The target is the phage portal protein from Eubacterium.

Target sequence: MLEGRTKTININEYSKAGDDRICQFYANINSDAPETMDMGRSILNQELYKINRVQAMKDQADFETYVYGIQDEMIAEKNNSQEVTE

Starting minibinder sequence: SHRLRKQLMKLYRLARRVKKAGSGPFDPNKTYEDVLEDYPELRELVEEFFREFPEAREGVKENIDELNEELKNAGSAAEAIVFITTFLEDIMDQ

Predicted structure:
Amino acid sequence: MLEGRTKTININEYSKAGDDRICQFYANINSDAPETMDMGRSILNQELYKINRVQAMKDQADFETYVYGIQDEMIAEKNNSQEVTE
Amino acid sequence: SHRLRKQLMKLYRLARRVKKAGSGPFDPNKTYEDVLEDYPELRELVEEFFREFPEAREGVKENIDELNEELKNAGSAAEAIVFITTFLEDIMDQ
Repeated sequence: MLEGRTKTININEYSKAGDDRICQFYANINSDAPETMDMGRSILNQELYKINRVQAMKDQADFETYVYGIQDEMIAEKNNSQEVTE
Repeated sequence: SHRLRKQLMKLYRLARRVKKAGSGPFDPNKTYEDVLEDYPELRELVEEFFREFPEAREGVKENIDELNEELKNAGSAAEAIVFITTFLEDIMDQ
């Protein structure tokens, strides 16, 4: 009998202007506690970020939408595996 | 910091719920305050953010014209909420 399986998802992505990377986005989600996802960003070039801020914000919106979607799926999976009293 | 990320995540999750619910065309002339009036849950989360990080309240006031100009580039209500959220994050990164 298998027991205690866990999964970790790591996502890293960049916002770019042309060939230049402006921001790095990251997310780390563990199936044991998907509610406590660790997500953030690093501005790689402050000058380019200020020039391209609207684009960087749109890229962050796209990243956020994707990552929170994955988190919701992992929370649902955890809840289903814990529903043993039915 | 953990506190900052926790508060920002609440705001990003609201944006996702708004995106999933769908919204009509977004009026690019809506201001920060207009968006807060449209989304009472956003107003509540932003006030919670200001309670945790009082310096952000002053940062928004001092930079409100820049925020309103950036909001003109939002293509949807969900994007407007993300723009407001990243603006708060930028204030805290200073």

All structures and binding outcomes described here were computed, and none was measured.

The first mutant, D90M, was predicted to diminish binding relative to the starting design. D90, on binder helix 5, had formed salt bridges with target R41 and R53 and both hydrogen-bonded to and rested against target Y49. The mutant could not be placed reliably on the target, but methionine lacks the charge that probably suited this basic patch. The starting design remained the template, the best design so far and the basis for further swaps.

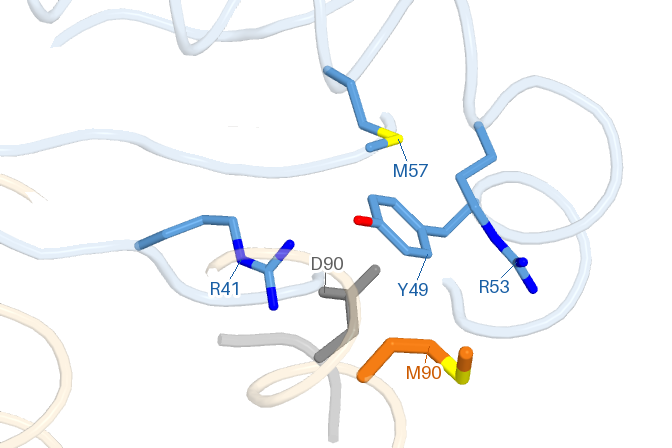
Binder swap D90M, with the old side chain in gray, the new one in orange, and target R41, Y49, R53 and M57 in blue. Only one of the repeated predictions is pictured each time, with dashes for its possible hydrogen bonds; the description keeps to bonds found in a majority of the models.

R5Q+N73T was expected to be a weaker binder than the template. Binder R5, on helix 1, had paired with target D38, while binder N73, on helix 4, had touched target V54 and made a backbone hydrogen bond with K58. Losing the charge pair may have mattered, but the mutant's binding geometry was uncertain and the swaps were not separated.

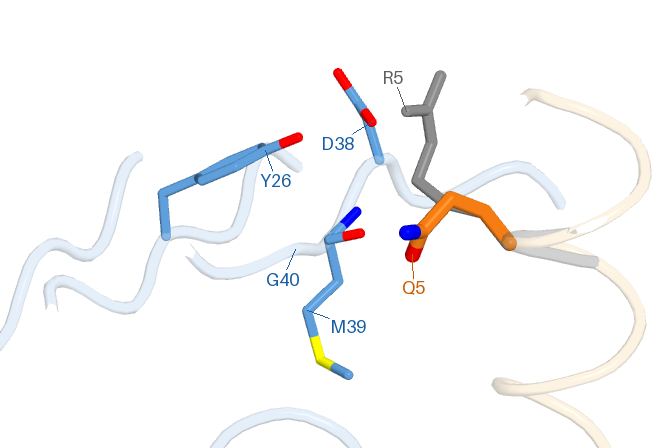
R5Q laid onto the template's pose, beside target Y26, D38, M39 and G40.

R5M+T86S was predicted to be deleterious. Methionine could not keep the salt bridge to target D38, and serine lacks the methyl group of binder T86, a helix 5 residue that had lain against target M57. With no dependable model of the complex, either swap could have been responsible.

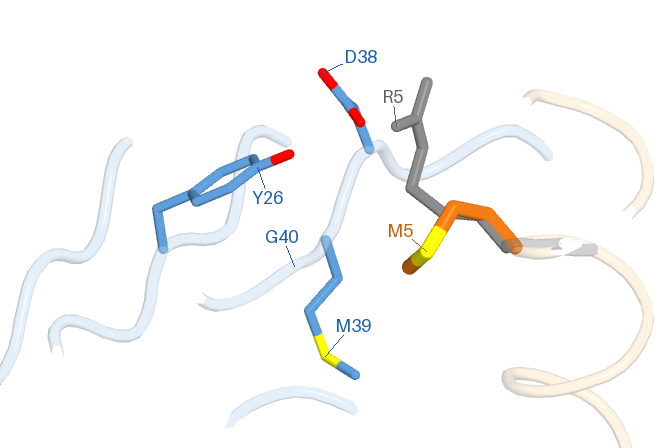
R5M superimposed on the template's pose, with target Y26, D38, M39 and G40.

The swap M9V was predicted to be neutral and was not kept. On binder helix 1, M9 had contacted target M37 and Y68. A shorter nonpolar side chain seemed tolerable, although the modelled arrangement was too uncertain to show what valine touched.

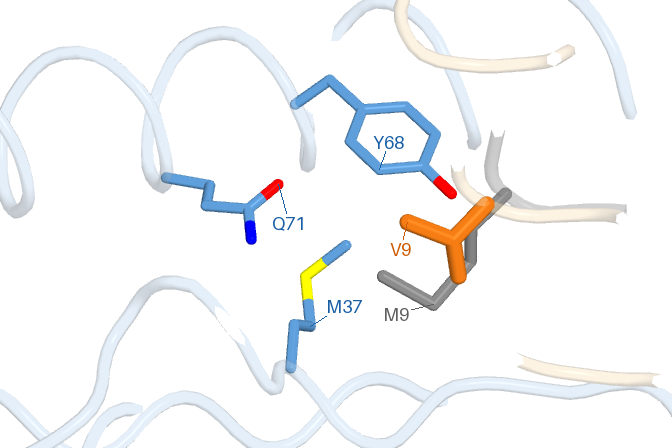
M9V and target residues M37, Y68 and Q71.

Together, R5N+D93Q were expected to reduce affinity. Each put a neutral amide in place of a charge: binder R5 had paired with target D38, and binder D93, on helix 5, with target R41. Poorer charge complementarity was a plausible cause, though no trustworthy structure emerged to support it.

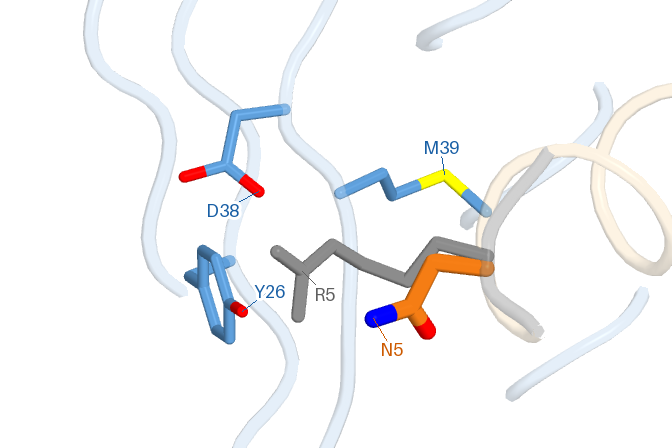
R5N overlaid on the template's pose, near target Y26, D38 and M39.

E70I+E89Q was expected to be a far stronger binder and became the template. On binder helix 4, I70 gave up the glutamate's salt bridge with target R53 but still lay against that residue, and it also reached target M57. On helix 5, Q89 lost the salt bridge with target R41 while keeping its packing there and its hydrogen bond to target Q60. Binder F87 gained contact with M57 too. Better nonpolar cover for this methionine may have outweighed the lost charge pairs, but neither swap could be credited alone.

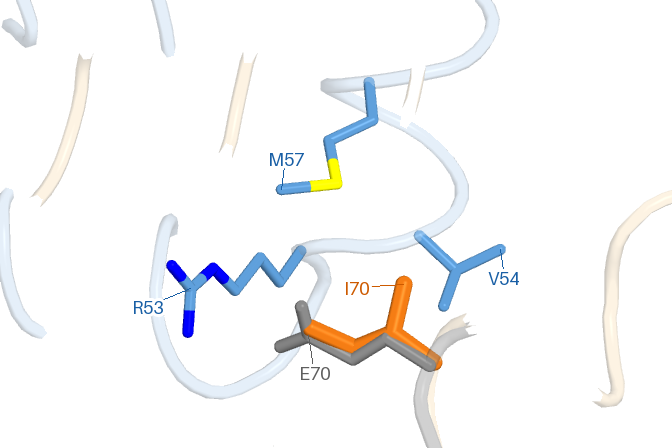
E70I with target R53, V54 and M57.

On this new background, R16Y was predicted to boost binding greatly, and it was carried forward. The helix 1 arginine had leaned on target Y68 and formed a salt bridge with D72. Tyrosine kept the Y68 contact, hydrogen-bonded to D72 and extended the packing to target T65. Binder M9 also picked up contacts with target M37 and M39 and a backbone hydrogen bond with Y68, while binder F87 lost target M57. The ring probably covered this face of the target helix better while still offering D72 a polar partner.

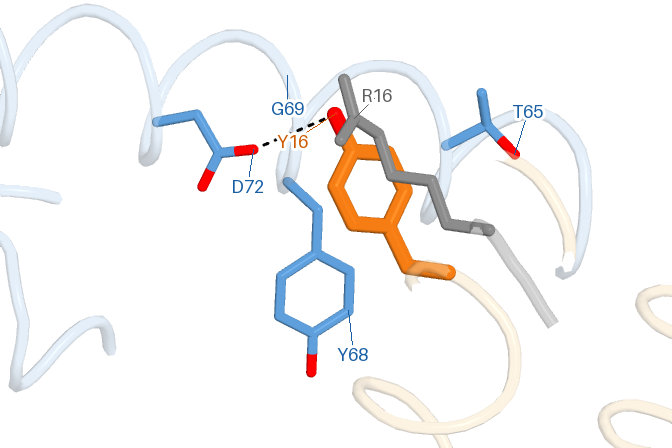
R16Y alongside target T65, Y68, G69 and D72.

T86K was predicted to be strongly deleterious. The binder lysine kept threonine's contact with target M57, added packing and a hydrogen bond with Q60, and formed a salt bridge with E64. Elsewhere, binder M9 lost its backbone hydrogen bond with target Y68, and binder E79 its salt bridge with target K58. Fitting a long, charged side chain into this part of the interface may have cost more than the added contacts returned.

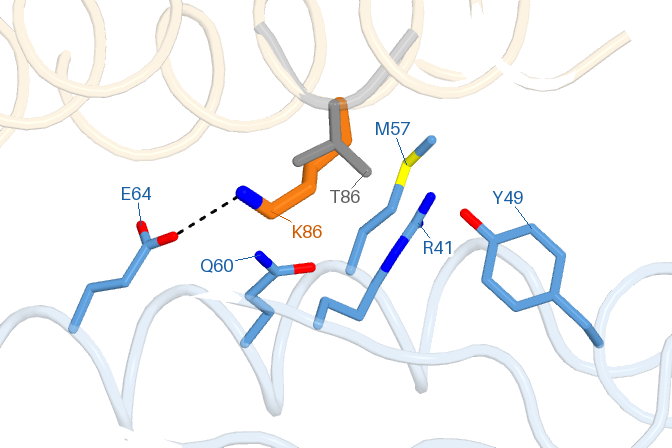
T86K among target R41, Y49, M57, Q60 and E64.

K19A was expected to leave affinity about the same, and the template kept its lysine. K19, on binder helix 1, had rested on target T65, whereas alanine found no consistent partner. That contact therefore appeared to contribute little.

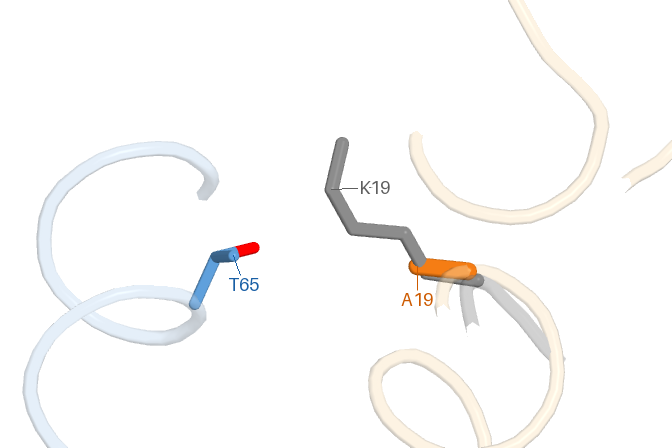
K19A next to target T65.

The I70K mutant was expected to be a much weaker binder. Lysine stayed against target R53 but exchanged target M57 for V54. Among other shifts, binder E79 came close to the similarly charged target D62, and binder M9 lost its backbone hydrogen bond with target Y68. A positive charge beside R53, together with less cover for M57, was the likely problem.

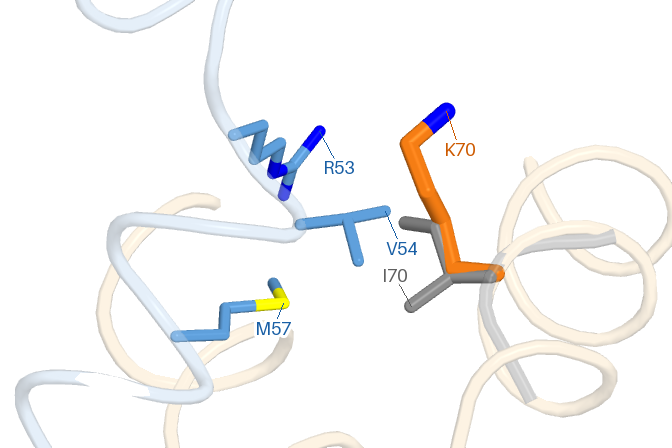
I70K with target R53, V54 and M57.

For N73H, the predicted effect was neutral, so the template was unchanged. Histidine reproduced the asparagine's contact with target V54 and its backbone hydrogen bond with K58, and binder R5 gained a hydrogen bond to target Y26. Either side chain seemed able to do the job at position 73.

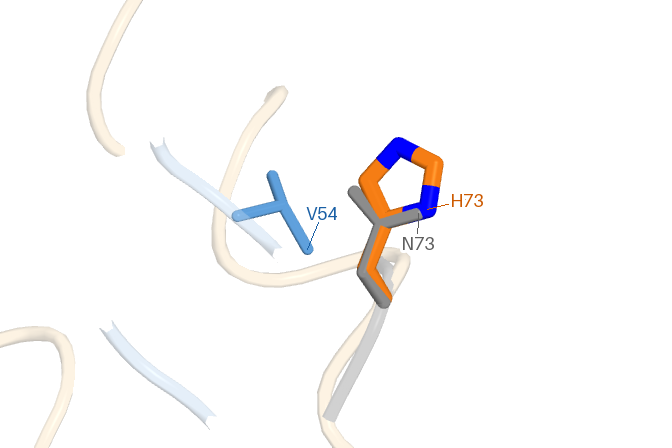
N73H beside target V54.

R13H+I70M was expected to bind about as well as the template and was not adopted. On binder helix 1, H13 still touched target Y68 but lacked the arginine's hydrogen bond to Q71 and salt bridge with D72. Binder M70 retained target R53 and M57 and added V54. Nearby packing shifted in both directions, with binder F83 gaining target V54 and binder M9 losing target M37, for example. Both swaps may have been harmless, or a gain from one may have masked a loss from the other.

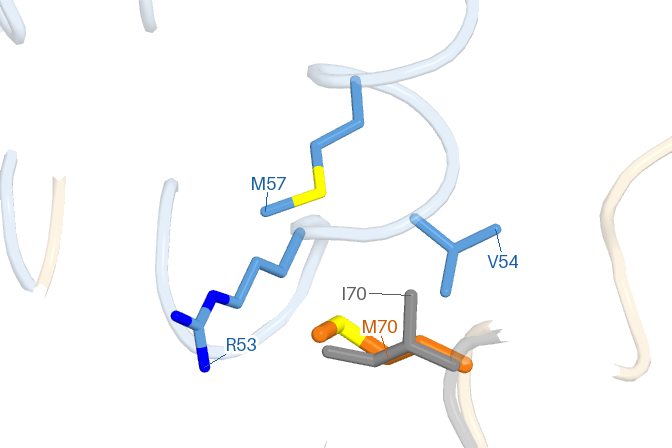
I70M near target R53, V54 and M57.

Y12R was predicted to make little difference to binding, and tyrosine stayed. At this helix 1 position, arginine lay against target M39, E64 and Y68 as tyrosine had, trading a hydrogen bond to Q60 for a salt bridge with E64. Binder M9 lost its contact with target M37 and its backbone hydrogen bond with Y68. The gains and losses may have roughly cancelled.

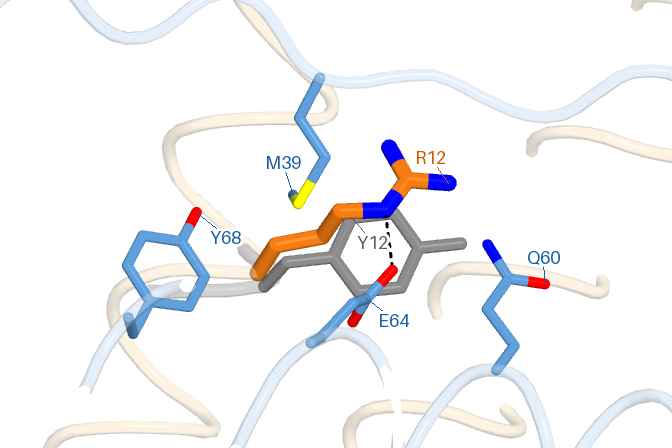
Y12R with target M39, Q60, E64 and Y68.

I70L was predicted to be neutral, leaving isoleucine in the template. Leucine contacted the same target residues, R53 and M57. Nonpolar character apparently mattered more here than where the side chain branched.

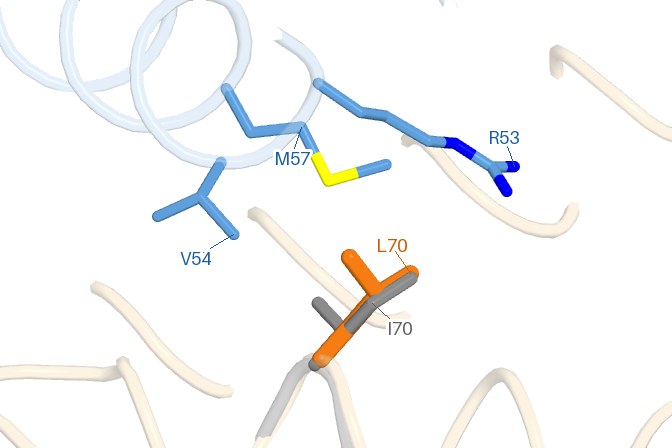
I70L and target residues R53, V54 and M57.

The paired swaps F83Q+F87W, both on binder helix 5, were expected to reduce affinity sharply. F83 had spanned target M57 and K58, but glutamine touched only M57, while W87 kept the phenylalanine's contact with target R53. Binder I70 shifted from target R53 to V54, and binder Y12 lost target M39. A polar amide at 83 or a bulkier ring at 87 could each have disturbed the nonpolar cluster around M57.

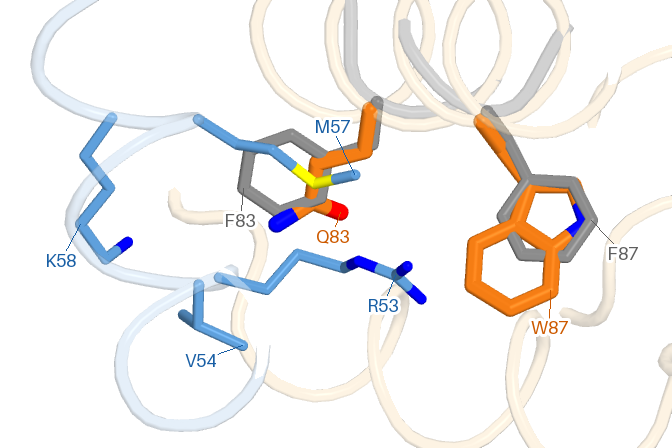
F83Q+F87W alongside target R53, V54, M57 and K58.

R13I+Y16E was predicted to diminish binding severely. Binder I13 only grazed target Y68, and binder E16 scarcely reached target T65, so the polar links from these positions to target Q71 and D72 were gone, along with the tyrosine's packing. Glutamate also brought negative charge toward an acidic stretch of the target. The earlier R16Y result suggested that losing the ring mattered, although a cost from R13I could not be excluded.

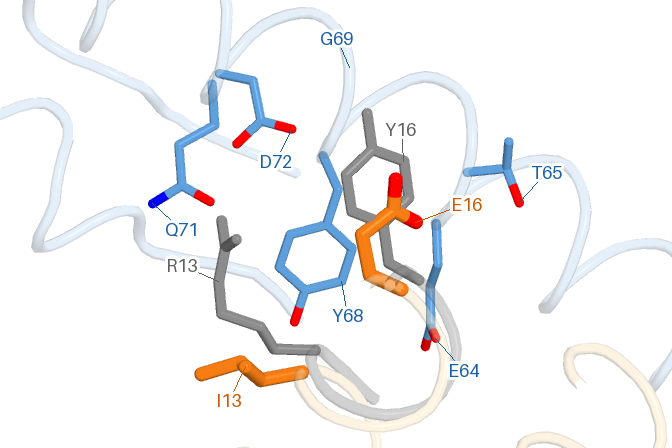
R13I+Y16E with target E64, T65, Y68, G69, Q71 and D72.

With I70R, the design was expected to be a far weaker binder. Arginine still lay against target R53 and M57, but its charge sat close to that of R53, and binder F87 lost its contact with that residue. Since the M57 contact survived, repulsion from R53 was the simplest explanation covering both this mutant and I70K.

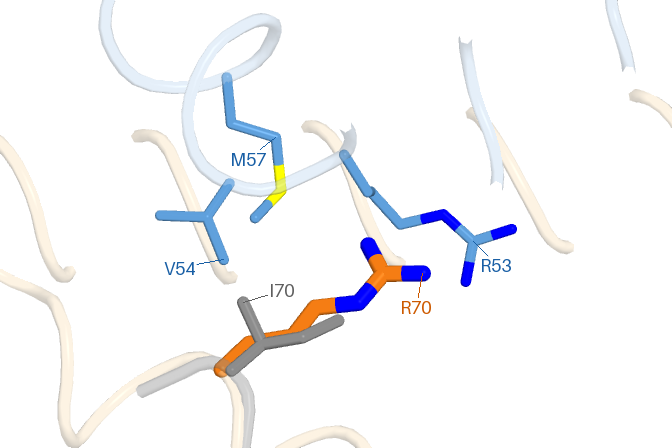
I70R beside target R53, V54 and M57.

Y12S+V82F was expected to enhance affinity, and both swaps entered the template. Binder S12 gave up the tyrosine's broad packing and its hydrogen bond to target Q60, hydrogen-bonding instead to target E64 and Y68. On helix 5, binder F82 rested on target A61 as valine had, and binder T86 gained contact with target Q60. A smaller side chain on one helix and a larger one on the other may have improved the fit, but their separate contributions were unknown.

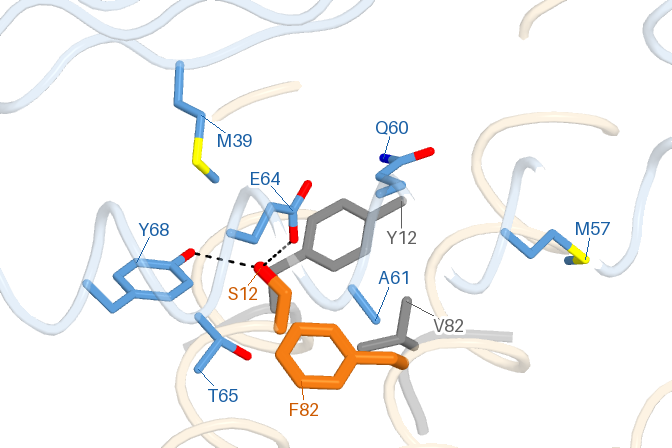
Y12S+V82F among target M39, M57, Q60, A61, E64, T65 and Y68.

The best design overall carried Y12S+R16Y+E70I+V82F+E89Q. It was expected to be a far stronger binder than the starting design, and its interface was modelled with confidence.

Final sequence: SHRLRKQLMKLSRLAYRVKKAGSGPFDPNKTYEDVLEDYPELRELVEEFFREFPEAREGVKENIDELNEILKNAGSAAEAIFFITTFLQDIMDQ

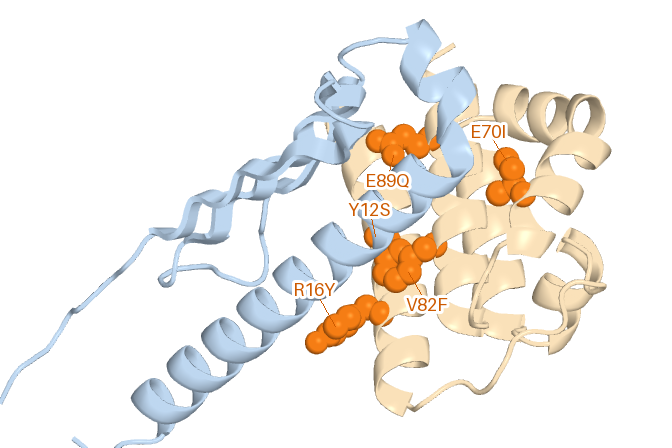
The whole final complex, with the target in pale blue, the binder in pale orange and the side chains that differ from the start as orange spheres.

The predictions favored a binder that surrounded target M57 with uncharged, largely nonpolar side chains, here I70, F83, T86 and F87. At binder position 70, isoleucine and leucine served about equally, and methionine was tolerated alongside R13H. On helix 1, the clearest preference was for tyrosine at 16, lying across target T65, Y68 and G69 and hydrogen-bonding to D72. Binder S12 and F82 were favored as a pair, and Q89, which hydrogen-bonded to target Q60, was favored together with I70.

Around this packing, the predictions favored matched charges. The best-supported case was an acid at binder position 90, facing target R41, Y49 and R53. Binder R5 opposite target D38 and binder D93 opposite target R41 also looked worth keeping, though they were changed only in combined swaps, and all of this evidence came from mutants with uncertain geometry. Binder positions 9, 12, 19 and 73 each accepted a single swap with little predicted effect.

The changes to avoid, on these predictions, were a positive charge at binder position 70, lysine at 86 despite its extra contacts, loss of the acid at 90, and combined swaps that disturbed the phenylalanines at 83 and 87 or stripped positions 13 and 16 of their hold on the target helix around Y68 and D72.